# A nanobody against a DsrE family protein

The surface covered by this nanobody is mostly helical. It combines exposed hydrophobic side chains with acidic and basic ones and extends onto a neighbouring loop. It belongs to a DsrE family protein from a Clostridiaceae bacterium.

Target sequence: MKENYRKVIFHIDEIEKWTVLLANLGNLLVDQTTTGWSVDVLVNGAAAKVFKNNLKDDLYIEKMAVLSDQGVKFTVCNNSLRGLTIAPADLPAFLTVVPTGVVYLVQQQADGYAYIKP

Starting nanobody (VHH): QVQLVESGGGLVQAGGSLRLSCAASGSILEIYLAGWYRQAPGKERELVAAILRSGRTYYADSVKGRFTISRDNAKNTVYLQMNSLKPEDTAVYYCNFMAVIDVGTRSGVRDYWGKGTPVTVSS

Predicted structure:
Amino acid sequence: MKENYRKVIFHIDEIEKWTVLLANLGNLLVDQTTTGWSVDVLVNGAAAKVFKNNLKDDLYIEKMAVLSDQGVKFTVCNNSLRGLTIAPADLPAFLTVVPTGVVYLVQQQADGYAYIKP
Amino acid sequence: QVQLVESGGGLVQAGGSLRLSCAASGSILEIYLAGWYRQAPGKERELVAAILRSGRTYYADSVKGRFTISRDNAKNTVYLQMNSLKPEDTAVYYCNFMAVIDVGTRSGVRDYWGKGTPVTVSS
């Protein structure tokens, strides 16, 4: 029996995982079997530091913007933003802020999203 | 199948110049952004220069005024002109493209990395 997942949520909470996450998203988006999938990303914890202090030494925000134009939904936990003293007004426009990241993860999985943590 | 091939590295004396090239093989429809990274032994990889979809460029402070990134979209190639080289520029240089490819009835976007080209600057 073959299960056909049409929805996936990636969870990143470690700053050092951005490169592998972006590679996984790219691999997924060019696979012909994933056409029409809903692709979601939750950012929380230390991974949200990417939105603080414009990290010129890496192109993570620019790459996320390209992936968002391709239909990837990026979300960030508001509790993580508060803990890092990041103002929502300073966030890139493509980001959606959710009140509580773990609640969002539970809700999406209950709605049939497969869960992947790189 | 897309592959990135770096060339132009090697050994050069301080004050000299090198031009790195990164060419994509295979079917790329468009390059959205490209960057050059470097990694010296025992150090983390760092972004050296980037050229965005708009044509805007970024340079690390350590290379501003000495390095120039450019691209030739007709050849799917990105260049890094490195002038006034210093021993501190010694590293393996990696190119990175975020590019559009044709995936059957749709297009997809993927991040591609080169295998690296070593640059050694001697005094």
């Amino acid at each position: 029996m073959k299960e056909n997942y049409r929805k996936v949520i990636f969870h990143i909470d470690e700053i050092e995982k951005w490169t592998v996450l972006l590679a996984n998203l790219g691999n997924l988006l060019v696979d012909q079997t994933t056409t029409g999938w809903s692709v979601d990303v939750l950012v929380n914890g230390a991974a949200a530091k990417v939105f603080k202090n414009n990290l010129k030494d890496d192109l993570y925000i620019e790459k996320m913007a390209v992936l968002s134009d391709q239909g990837v939904k990026f979300t960030v936990c508001n509790n993580s933003l508060r803990g890092l003293t990041i103002a929502p007004a300073d966030l890139p426009a493509f980001l959606t802020v959710v009140p509580t990241g773990v609640v969002y993860l539970v809700q999406q999985q209950a709605d049939g999203y497969a869960y992947i943590k790189p | 199948q897309v592959q990135l091939v770096e060339s132009g590295g090697g050994l050069v004396q301080a004050g000299g110049s090198l031009r790195l090239s990164c060419a994509a093989s295979g079917s790329i429809l468009e390059i959205y952004l490209a960057g050059w990274y470097r990694q010296a032994p025992g150090k983390e990889r760092e972004l050296v220069a980037a050229i965005l979809r708009s044509g805007r460029t970024y340079y690390a402070d350590s290379v501003k005024g000495r390095f120039t990134i450019s691209r030739d979209n007709a050849k799917n190639t990105v260049y890094l002109q490195m002038n006034s080289l210093k021993p501190e520029d010694t590293a393996v240089y990696y190119c990175n493209f975020m590019a559009v490819i044709d995936v059957g009835t749709r297009s997809g976007v993927r991040d591609y990395w080169g295998k690296g080209t070593p640059v050694t600057v001697s005094s």

Residues are numbered sequentially along each chain, without an antibody numbering scheme. All structures are models, and every gain, loss or preservation of binding is computed rather than measured.

At the start, the binder's CDR1 and CDR3 meet the target helix bearing E62, K63, V66, L67 and Q70, while CDR2 and the framework lie near its beginning, around L59. CDR3 also reaches target G26, N27 and V30 on another helix, and T35 in the loop beyond. Each variant is compared with the parent sequence, the best design up to that point.

## M98→V

With M98→V in CDR3, computed binding goes down. Methionine lies against target K63, V66 and L67, whereas the shorter, branched valine reaches only K63. Contacts shift elsewhere too, and binder N96 loses its hydrogen bond to target K63. The position probably needs enough length to cover the helix's hydrophobic patch, and methionine stays.

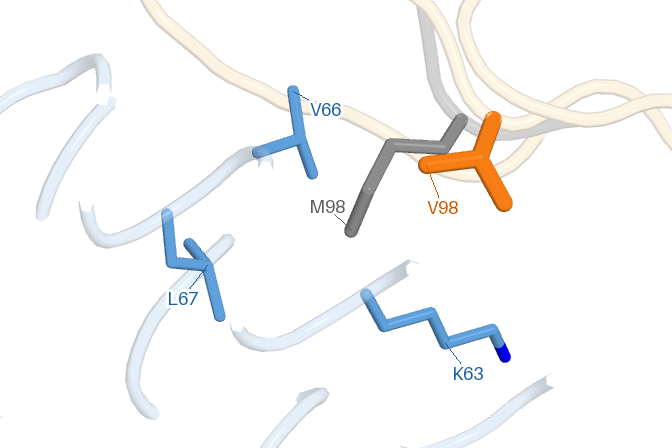
M98→V beside target K63, V66 and L67, with the old side chain gray, the new one orange and target residues blue, as in all close-ups. Here and below, any dashes link polar atoms that lie close in one sampled model; the description keeps to bonds found in a majority of the models.

## R53→S, M98→D, T105→G and R110→Q

Together these substitutions are predicted to impair binding severely, and no reliable complex emerges. Binder R53 and T105 have no stable contacts in the parent. M98→D, however, brings a charge to the hydrophobic patch, and R110→Q alters a residue that touches target G26 and V30 and hydrogen-bonds to N27. Either could be costly, but their effects cannot be separated. The set is dropped.

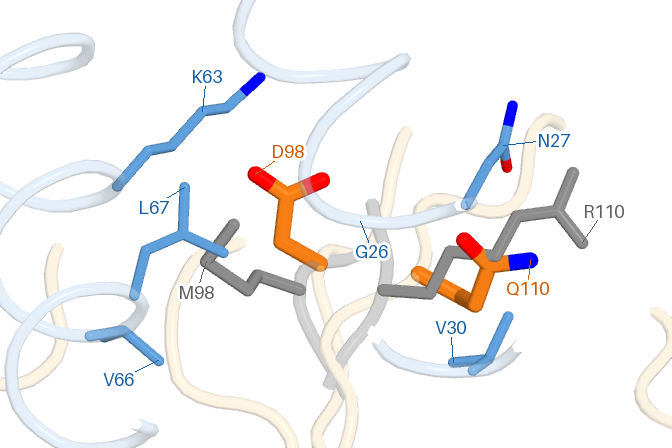
R110→Q and M98→D with target G26, N27, V30, K63, V66 and L67.

## V100→L

Predicted affinity is higher with V100→L in CDR3. Neither side chain makes a persistent contact with the target, so the contacts do not explain the gain. Leucine might favor a useful loop conformation, though that is conjecture. L100 enters the parent sequence.

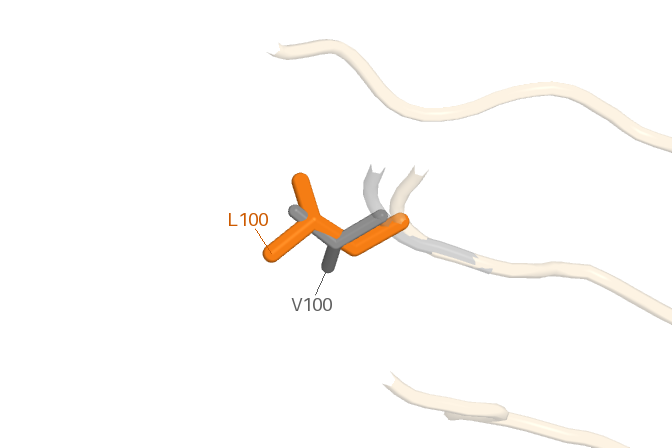
V100→L, with no target residue near enough to be drawn.

## L33→W

L33→W in CDR1 is predicted to be strongly deleterious. Leucine nestles against target E62, K63 and V66, while the tryptophan variant cannot be placed on the target with confidence. The large, rigid indole probably does not fit so close to the helix. Leucine is retained.

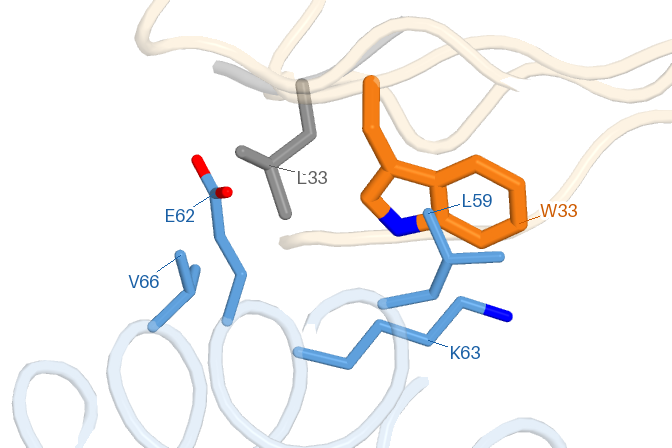
L33→W beside target L59, E62, K63 and V66.

## L52→F, T105→P, V109→I and D111→G

Computed binding goes down sharply for this combination, leaving no dependable pose. In the parent, binder L52 meets target E62, V109 covers target V66 and Q70, and T105 only grazes target Q32. Binder D111 forms a salt bridge with target K63, which glycine cannot do. That loss, added bulk or a CDR3 backbone altered by proline and glycine could each contribute. None of the substitutions is kept.

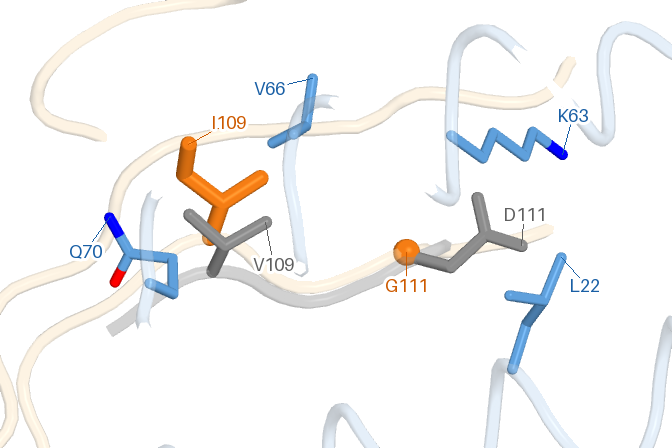
V109→I and D111→G laid onto the parent's pose, with target L22, K63, V66 and Q70.

## L52→I

L52→I in CDR2 is predicted to be neutral. Both isomers rest against target E62, suggesting that this contact tolerates a change in branching. The parent keeps leucine.

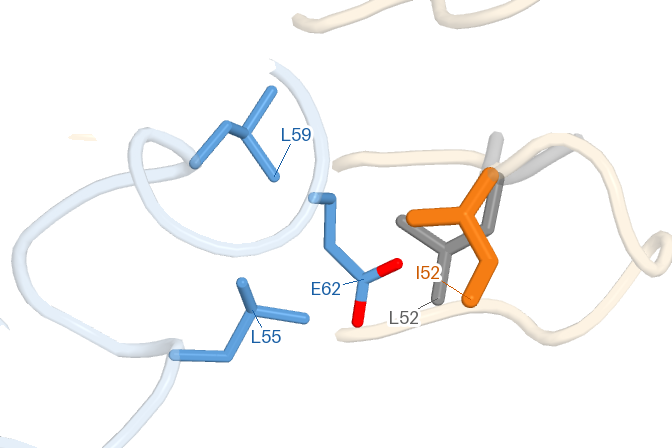
L52→I near target L55, L59 and E62.

## L33→I, L52→I, Y58→D and D111→S

This variant is inferior by the score. Both isoleucines preserve the contacts of the leucines they replace, and neither residue at binder position 58 engages the target steadily. S111 only brushes target K63, so the salt bridge is gone, although binder R56 gains one with target E62. Losing the K63 pairing is a plausible cause, but it is not tested alone. The parent stands.

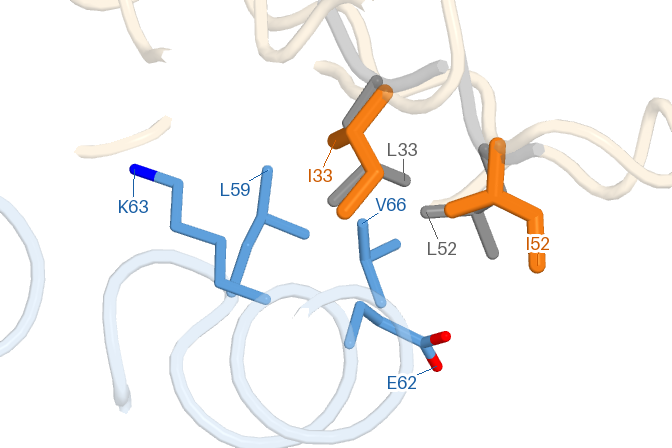
L33→I and L52→I with target L59, E62, K63 and V66.

## G108→Q

Predicted affinity is much lower with G108→Q in CDR3, and the model finds no convincing binding mode. The glycine makes only glancing contact with target L29, V30 and Q70. There may be no room for a side chain here, or the loop may need backbone angles that glycine adopts most easily. G108 remains.

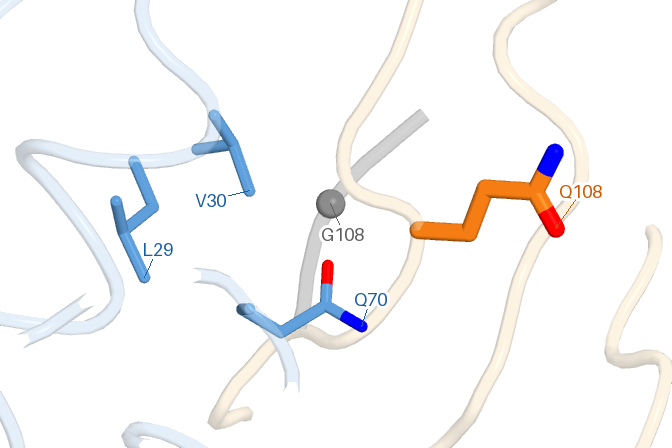
G108→Q among target L29, V30 and Q70.

## R110→K

R110→K in CDR3 is predicted to improve binding. Like arginine, lysine lies across target G26 and V30 and donates a hydrogen bond to N27. The unchanged contacts leave the gain unexplained, though the slimmer side chain may sit more comfortably on this helix. K110 joins L100 in the parent sequence.

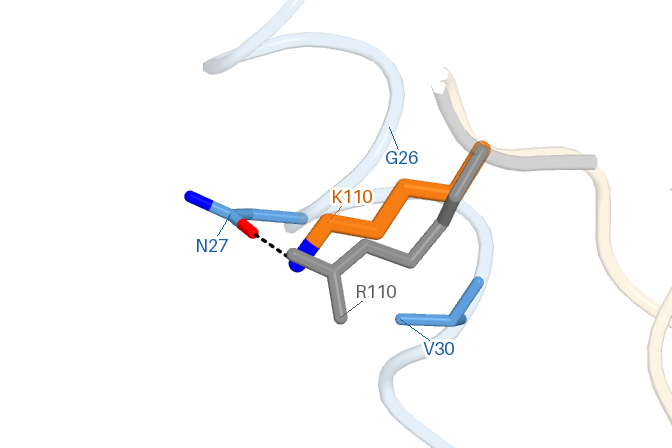
R110→K against target G26, N27 and V30.

## Y58→E

Computed binding is essentially unchanged by Y58→E in CDR2. In the current parent the tyrosine leans on target K56, while glutamate finds no lasting partner, despite its complementary charge. The tyrosine contact seems to contribute little. The substitution is not adopted.

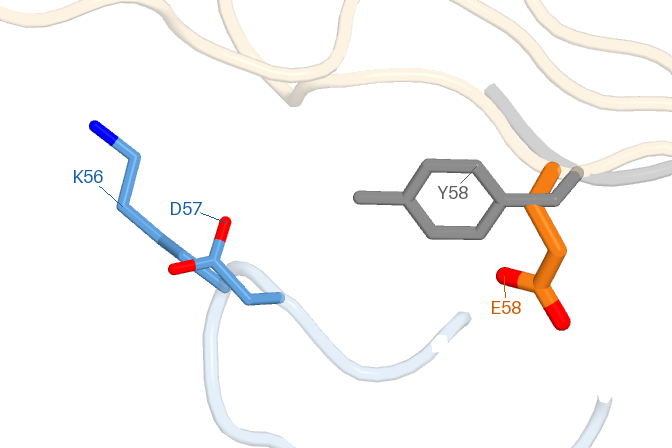
Y58→E near target K56 and D57.

## M98→Y

M98→Y is predicted to impair binding. Tyrosine keeps methionine's contacts with target K63 and V66 but misses L67, and binder L33 slips from target E62 and V66 toward L59. Since valine also misses L67, the likely lesson is that a long, flexible chain fits this patch better than a short branch or a rigid ring. Methionine stays.

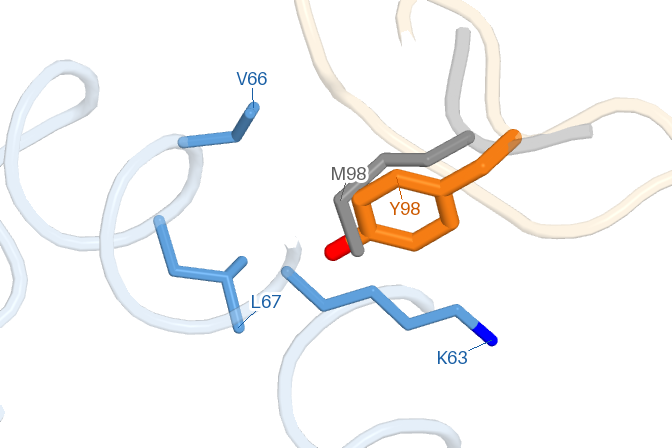
M98→Y beside target K63, V66 and L67.

## Y58→F

With Y58→F, predicted affinity stays about level. Phenylalanine gives up the contact with target K56 and just skims L55, while binder L52 loses touch with target E62. Neither the hydroxyl nor these contacts appear essential. The parent is unchanged.

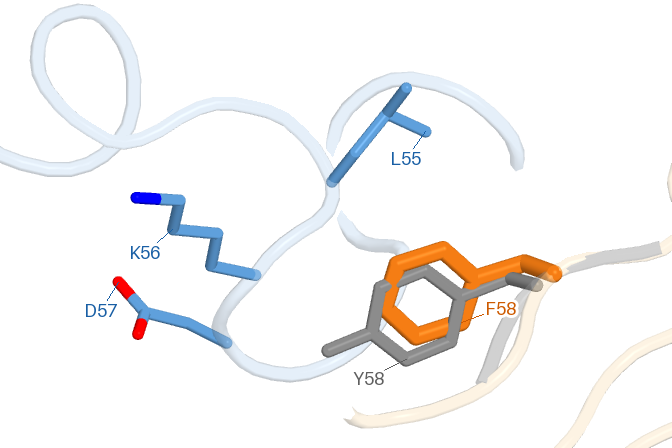
Y58→F near target L55, K56 and D57.

## L33→F, A50→E, R53→E and Y58→M

These substitutions are predicted to be highly deleterious as a group. F33 keeps leucine's contacts and adds target L59, while M58 touches the target only lightly. Binder A50, which sits against target L59, becomes a glutamate close to target E62. R53→E removes a salt bridge that the current parent makes with target D69. Adding negative charge along this acidic side of the helix is a likely problem, although no single substitution can be blamed. All are discarded.

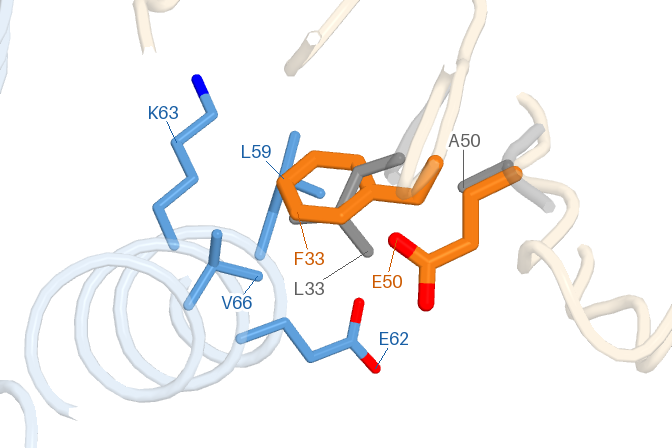
L33→F and A50→E with target L59, E62, K63 and V66.

## R53→S, L100→V, S107→R and K110→R

Computed binding goes down with this set. S53 cannot maintain the salt bridge to target D69, R107 makes only marginal contact with target Q70, and R110 keeps lysine's contacts. V100 has no stable partner. The variant also reverses both earlier favorable substitutions, which might suffice to explain the decline, so it says little about S53 or R107. The parent is retained.

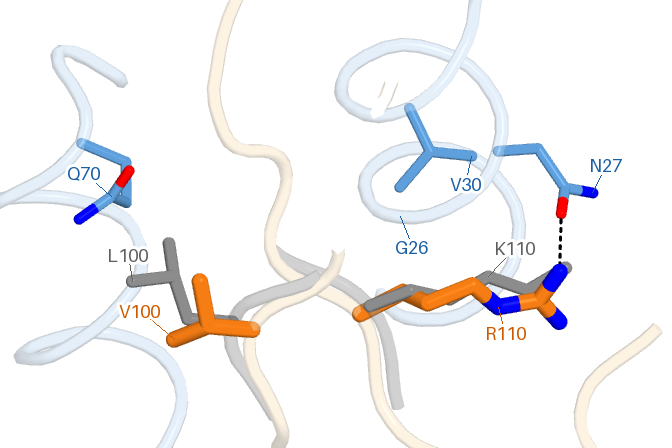
K110→R and L100→V with target G26, N27, V30 and Q70.

## N96→E

Predicted affinity is lower with N96→E, at the base of CDR3. Asparagine's hydrogen bond to target K63 becomes a salt bridge, but binder L33 loses target V66, and framework Y37 and R45 lose target D58 and T19, respectively. New contacts appear with target D58 and L59. Because binder D111 already pairs with K63, another carboxylate may add little while its greater length shifts the interface. Asparagine stays.

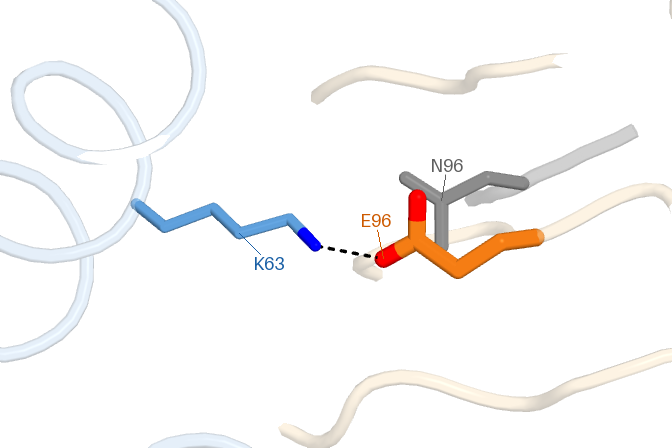
N96→E beside target K63.

## A34→P, T57→L, Y58→R and S107→T

This combination is predicted to be beneficial. In CDR3, T107 hydrogen-bonds to target Q70, where serine has no steady contact. Binder positions 34 and 57 stay clear of the target, and R58 trades tyrosine's contact with target K56 for a slight one with L59. Binder L33, A50 and V103 lose contacts with target V66, L59 and Q32, respectively. The new hydrogen bond may help, as may changes in loop shape, but the credit belongs to the group, which is carried forward.

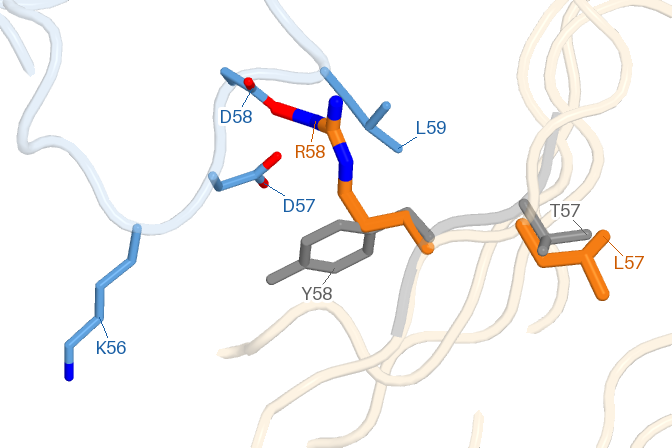
Y58→R and T57→L near target K56, D57, D58 and L59.

## The final design

The best design overall carries A34→P, T57→L, Y58→R, V100→L, S107→T and R110→K. Its predicted affinity is far higher than that of the starting nanobody, and its interface is modelled with confidence.

Final sequence: QVQLVESGGGLVQAGGSLRLSCAASGSILEIYLPGWYRQAPGKERELVAAILRSGRLRYADSVKGRFTISRDNAKNTVYLQMNSLKPEDTAVYYCNFMALIDVGTRTGVKDYWGKGTPVTVSS

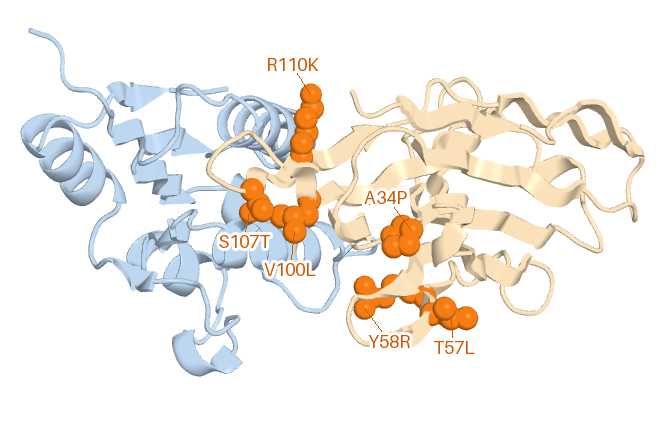
The final complex, with the target pale blue, the binder pale orange and side chains that differ from the start as orange spheres.

## What the predictions favor on this target

The interface centers on target K63, V66 and L67. The predictions favor flexible methionine at binder position 98 to span them, supported by a medium-sized aliphatic residue at 33 and by Y32 and V109 on target V66. Target K63 is best served, among the variants tried, by neutral N96 together with acidic D111. Positive R53 complements target D69, and T107 supplies a hydrogen bond to target Q70.

Around target V30, the favored design uses hydrophobic I101 and V103, glycine at 108 and lysine at 110, which also bonds to target N27. Binder R106 ties down the adjoining target loop with hydrogen bonds. Leucine is preferred at binder position 100 despite little direct contact, position 52 accepts leucine or isoleucine, and position 58 tolerates varied chemistry.

The predictions argue against tryptophan at binder position 33, glutamate at 96, valine or tyrosine at 98, and glutamine at 108. Less certainly, because the evidence comes from combined substitutions, they discourage removing the charge at binder position 111 or placing acidic side chains near target E62 and D69.